The target is a bacterial SCP2 domain-containing protein.

Target sequence: MGFMYPSAEWMKELKRICNEDGEFKNSVGKFKGSFVFQVLPEPGKLEKPAFLKFAIADGSATDAGAAETLDELGDVDYVLEGNYTIWKEVISGKREPLRSIMTRKLKVTKGKQLTLLKNTKMAMRMISNSVKVSSVFADE

Starting minibinder: DERAAEKMRRVLEMYIRLAAAAVRRAARGGYTDEDREDLRELLANADDVLRTAREQLGEEERGEMEELFREMRELVREYL

This is the structural model for those sequences.
């Protein structure tokens, strides 16, 4: 069984994997923050935008979900925006997340980019765990 | 503090390494319009990061970072 990306179920599986991963806990350290990963549509691949929520505090993932609008997810600290293809490549381990931020393939539209760039271990561990999700993509 | 400055130096050095890699690709004749756009976005983003970093660094560290950024701009200028 797989989890459709992007979806709330996909994010909840990522949360489960992260919370079972001691290395994720170490990589988070004292970081505390809530994210929305905004997935822009691409015709023929993703027809509607998706807003994926992931919150981190106290060494663990504390919230995960999805919505079709940002307003539905409340107040969050960071928003990272990218199109479906870029996000699919990032969560599949085929595109480096920090490089994507630095070249603006992923745009930080809310929150301080420098703070995210200084947390390279956390970003890399989140991606390592996202690769472990049994993902299903509608365009495949 | 020193840990904050060290992390910031590492962030700026990541930009320099990416710019250097793009220059090496250009020298080898595989440089595309997408590569050029990525380099322009990298430089614009690095400018924003350096501006924020200046607010958080002491005078000596600021001077070092500004010199690294200047060197990065010179490295890439003819490939933009």

All structures and outcomes here are computed rather than measured, with each change judged by how a model rates the predicted interface.

## Round 1: E13K, L18V, D48E

On the binder's first helix, E13 has no steady contact and L18 rests against the target's R99 and M102. On the second, D48 forms a salt bridge with target R104.

The variant comes out ahead in the prediction and becomes the running best. V18 keeps only R99, E48 preserves the bridge, and K13 makes no lasting contact. The longer acid may reach R104 more comfortably, but no single change can be credited.

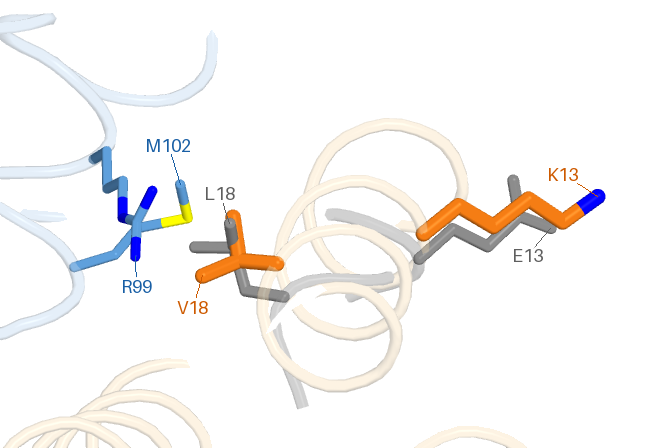
L18V and E13K near target R99 and M102, with old side chains gray, new ones orange and target residues blue. The close-ups each come from a single predicted structure, whose polar contacts are dashed; the discussion ignores those that don't recur across predictions.

## Round 2: R10Y, E34N

Binder R10, in helix 1, has no regular partner, while E34, in helix 2, pairs with the target's K105.

Predicted binding is weaker, so both changes are dropped. Y10 only grazes target T120, and neutral N34 loses the salt bridge, which is the likelier cost.

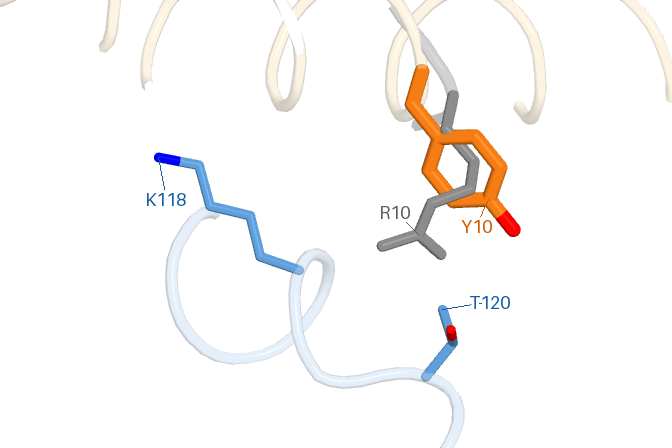
R10Y with target K118 and T120.

## Round 3: M14I, Y15K, R25H

These all sit in helix 1. M14 lies against the target's M102 and T120, Y15 against M102 and L117, and R25 near the similarly charged R99.

This design underperforms badly in silico and is discarded. The model cannot place it reliably, so there are no new contacts to read. Putting a charged lysine against a hydrophobic patch is one plausible cause.

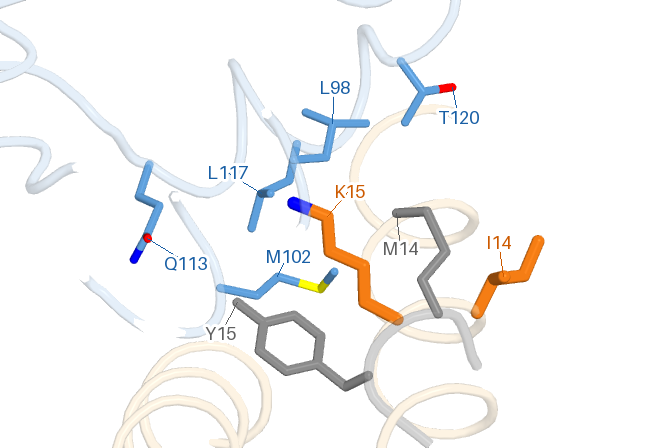
M14I and Y15K laid onto the earlier pose, with target L98, M102, Q113, L117 and T120.

## Round 4: L42I, A53P

In helix 2, L42 contacts the target's M102, and A53 just brushes its L114.

The prediction is essentially level, and the running best stays. I42 moves to target T103, and P53 has no steady contact. Binder M14 gains target L98 and L117, while the Y15–L117, E34–K105 and E41–R104 binder–target contacts lose packing or charge pairing. Gains and losses may simply cancel.

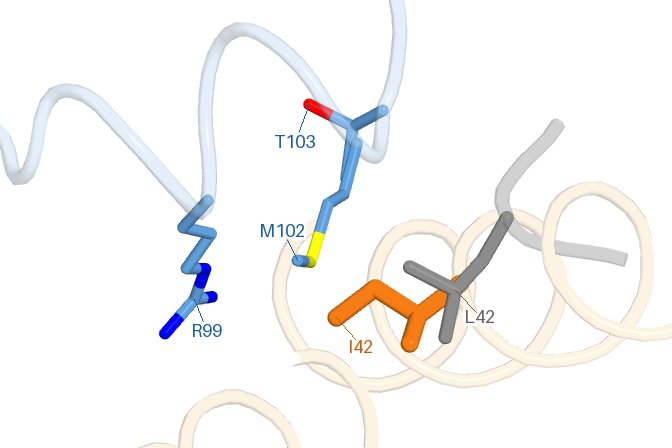
L42I with target R99, M102 and T103.

## Round 5: M14R, E41S, E48M

Binder M14 touches the target's M102 and T120. E41 lies against target T103 and R104, and both E41 and E48 form salt bridges with R104.

The result is expected to be a much weaker binder and is set aside. No dependable pose emerges. Removing both acids from R104 could explain that, as could placing arginine in a largely nonpolar spot.

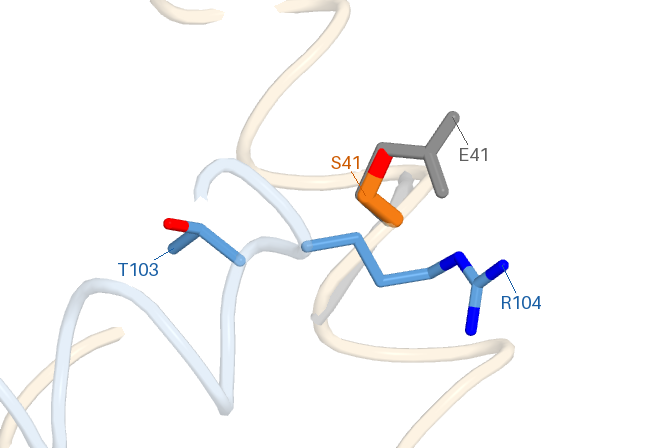
E41S with target T103 and R104.

## Round 6: R10N, V11E, D47E

V11, in helix 1, sits against the target's L117. Neither R10 nor helix 2's D47 has a steady contact.

Together these changes are predicted to strengthen binding, and they are carried forward. The pose shifts: N10 lightly touches target L114 and K118, E11 skims M102 and L114, and E47 stays free. Binder E34 switches from target K105 to R95, D35 pairs with R99, and M14 gains L117 as Y15 loses it. The benefit may come from this reseating, along with a more negative binder facing a basic surface.

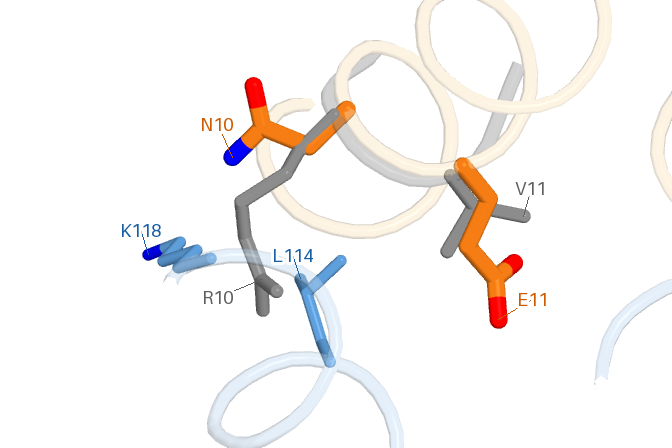
V11E and R10N near target L114 and K118, with the old binder laid onto the new pose.

## Round 7: E34R, D35Q, E48A

These helix 2 acids form salt bridges with the target's R95, R99 and R104, respectively.

The variant falls far behind in the prediction and is not kept. Its placement is uncertain, probably because the changes strip away those charge pairs and bring a positive side chain toward R95.

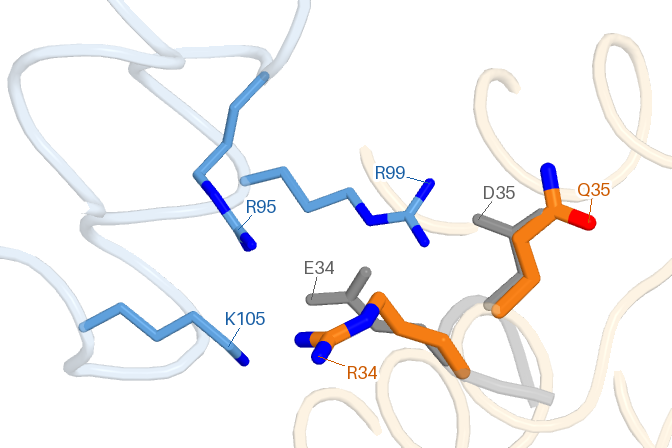
E34R and D35Q laid onto the earlier pose, with target R95, R99 and K105.

## Round 8: M14I, E41K, E48R

Going in, binder M14 contacts the target's M102 and L117, E41 rests on T103, and E48 pairs with R104.

Predicted binding is much weaker, leaving the running best unchanged. I14 keeps both contacts and adds target L98. However, K41 sits near target K105, R48 faces R104, and binder N45 loses a hydrogen bond to R104. Repulsion from this positively charged loop is the likely problem.

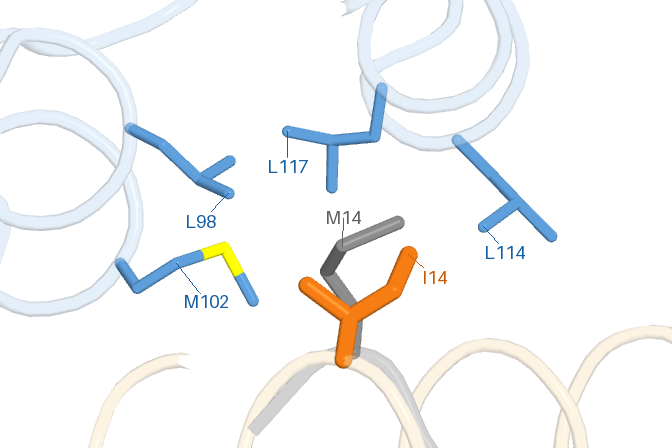
M14I with target L98, M102, L114 and L117.

## Round 9: N10F, Y15K, L42A

Binder N10 has only glancing contact with the target's L114 and K118. Y15 and L42 meet target M102 from different helices, and L42 also touches T103.

The combination is predicted to weaken binding sharply and is rejected. The model finds no convincing pose. Replacing Y15 with a charge while shortening L42 probably removes much of the nonpolar cover around M102.

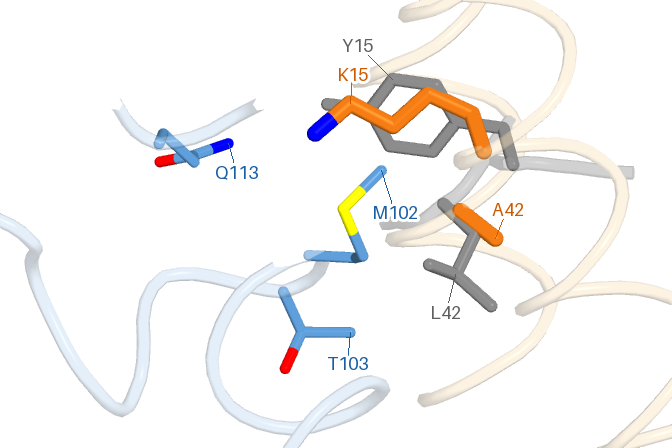
L42A and Y15K laid onto the earlier pose, with target M102, T103 and Q113.

## Round 10: A22L, D35Y, E41Y

A22, in helix 1, only just reaches the target's R99. In helix 2, D35 forms a salt bridge with that arginine and E41 lies against target T103.

In silico, this design underperforms by a wide margin and goes no further. With no reliable pose, the cause is unclear, though larger side chains could crowd the interface and the tyrosines remove negative charge.

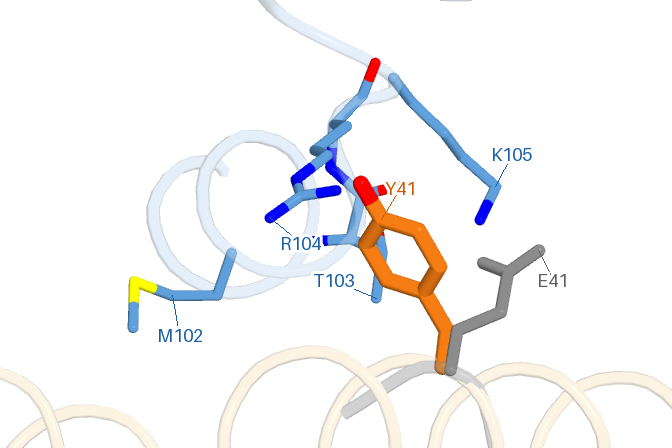
E41Y laid onto the earlier pose, with target M102, T103, R104 and K105.

## Round 11: A4F, K7L

Near the start of helix 1, A4 has no steady contact and K7 leans on the target's L114.

The pair outperforms the running best in silico and replaces it. L7 keeps the L114 contact, while F4 finds no regular partner. Leucine plausibly suits that hydrophobic neighbour better and removes a positive charge near target K118, although F4 may contribute indirectly.

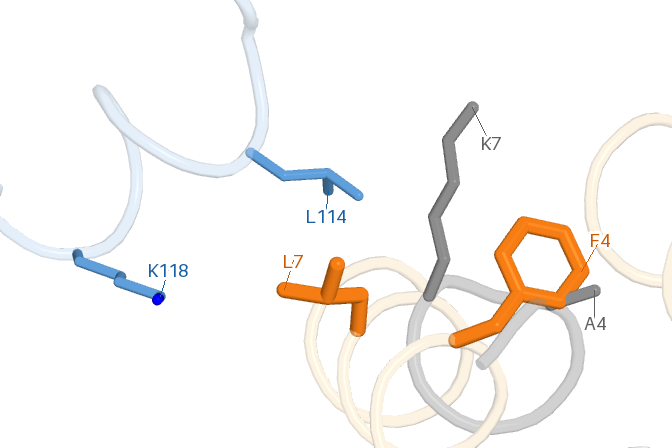
K7L and A4F with target L114 and K118.

## Round 12: M14I

Binder M14 now nestles among the target's L98, M102 and L117.

With this change alone, the design is expected to be a stronger binder, and it becomes the running best. I14 touches the same residues, so the contacts do not explain the gain, though a less flexible, branched side chain may fit more snugly. This suggests the accompanying changes caused the losses in rounds 3 and 8.

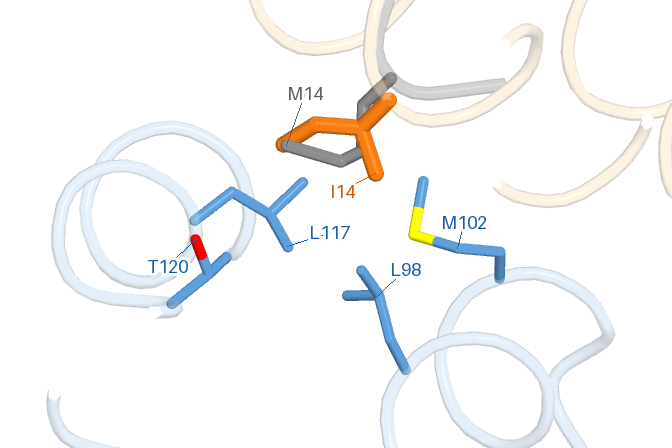
M14I with target L98, M102, L117 and T120.

## Round 13: A22L, D38E, E48P

Binder A22 grazes the target's R99. D38, in helix 2, lies against R99 and T103 and forms salt bridges with R99 and K105, while E48 pairs with R104.

The variant comes out far behind in the prediction and is dropped. L22 settles against R99 and E38 adds a bridge to target R95, but P48 loses R104. That loss, together with proline's tendency to disrupt a helix, probably outweighs the added contacts.

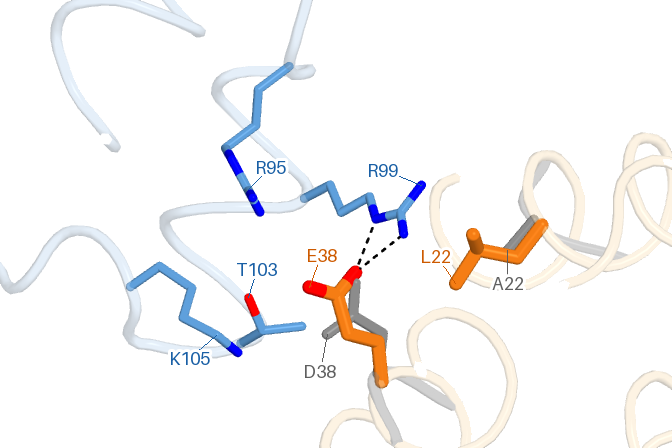
D38E and A22L with target R95, R99, T103 and K105.

## Round 14: M8V, A22V

Both helix 1 residues make only faint contact, M8 with the target's L114 and A22 with its R99.

Predicted binding is stronger, and both changes are kept. V8 remains marginal, V22 rests against R99, and binder N10 gains a hydrogen bond to the backbone of target L117. Valine may fill a gap along the arginine's nonpolar stem, though neither change is tested alone.

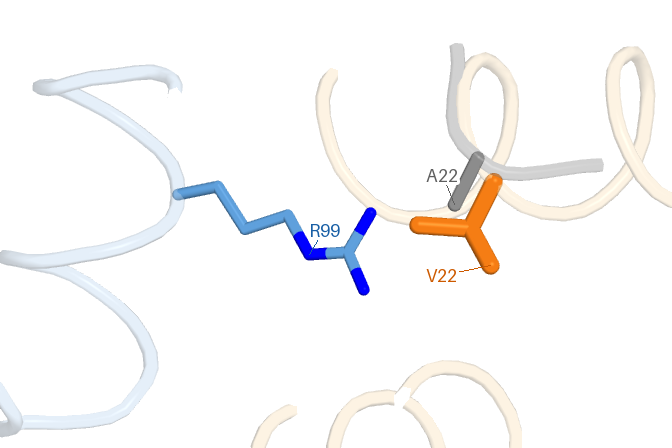
A22V with target R99.

## Round 15: E11V, I14L, E48W

Binder E11 now hydrogen-bonds to the target's Q113 and lies against L114 and L117. I14 contacts target L98, M102 and L117, and E48 bridges to R104.

These changes are predicted to weaken binding greatly, so the running best stands. V11 keeps its nonpolar contacts and L14 adds target T120, but W48 has no steady partner. The Q113 hydrogen bond, the R104 bridge and binder N10's backbone bond all disappear. Extra hydrophobic contact apparently cannot replace them.

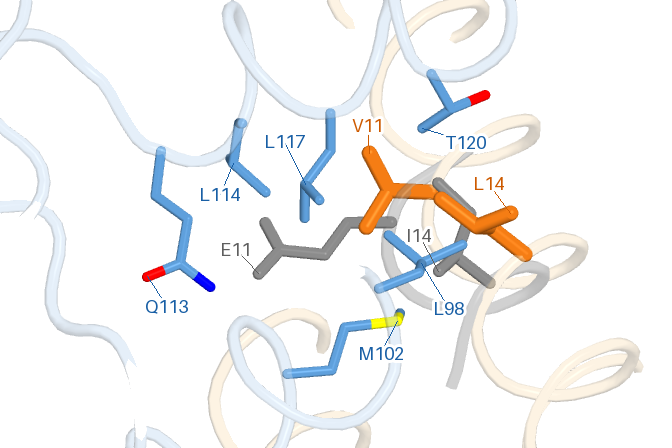
I14L and E11V with target L98, M102, Q113, L114, L117 and T120.

## Round 16: D33P, A44R, A53Y

None of these helix 2 residues has a steady contact with the target.

The variant comes out about even in the prediction and is not adopted. P33 and R44 remain unengaged, while Y53 and binder V8 now press against target L114. Added contact at this edge seems to count for little.

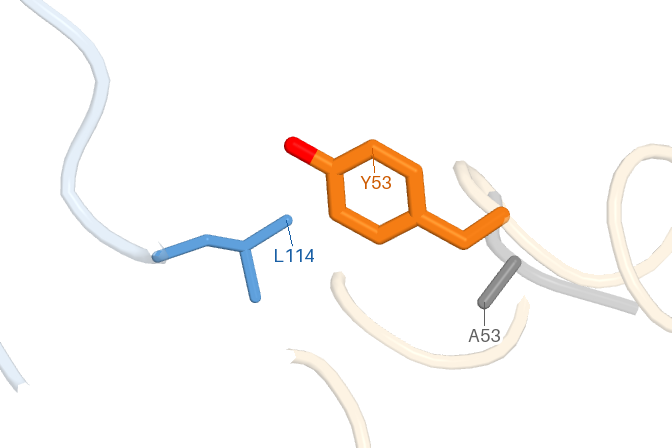
A53Y with target L114.

## The overall best design

The best design comes from round 14 and includes the changes from rounds 1, 6, 11 and 12. It has a confidently modelled interface and comes out far ahead of the start in the prediction.

Final sequence: DERFAELVRNELKIYIRVAAAVVRRAARGGYTDEDREDLRELLANAEEVLRTAREQLGEEERGEMEELFREMRELVREYL

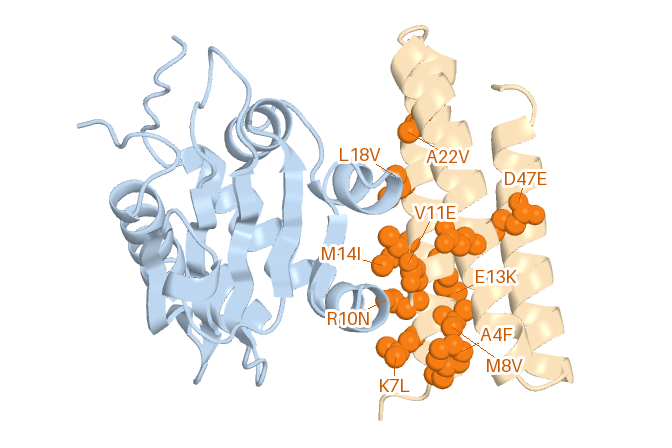
The final complex, with the target pale blue, the binder pale orange and side chains that differ from the start as orange spheres.

## What this target wants

The predictions favor a nonpolar centre over the target's L98, M102 and L117, supplied by binder I14, Y15, V18 and L42. Isoleucine over methionine at 14 is the only preference tested alone. L7 and V22 extend the packing to target L114 and R99. Hydrogen bonds run from binder E11 to target Q113, and from N10 and N45 to the backbones of target L117 and M102.

Along helix 2, the predictions favor acids facing the target's basic residues: E34 for R95, D35 and D38 for R99, D38 also for K105, and E48 for R104, with E41 against T103. Every variant without an acid at 48 falls far behind, although each carries other changes too.

The patterns to avoid, judging from these combined changes, are positive charge at 14, 15, 34, 41 or 48, shrinking L42 to alanine, and trading the helix 2 acids for neutral or bulky side chains.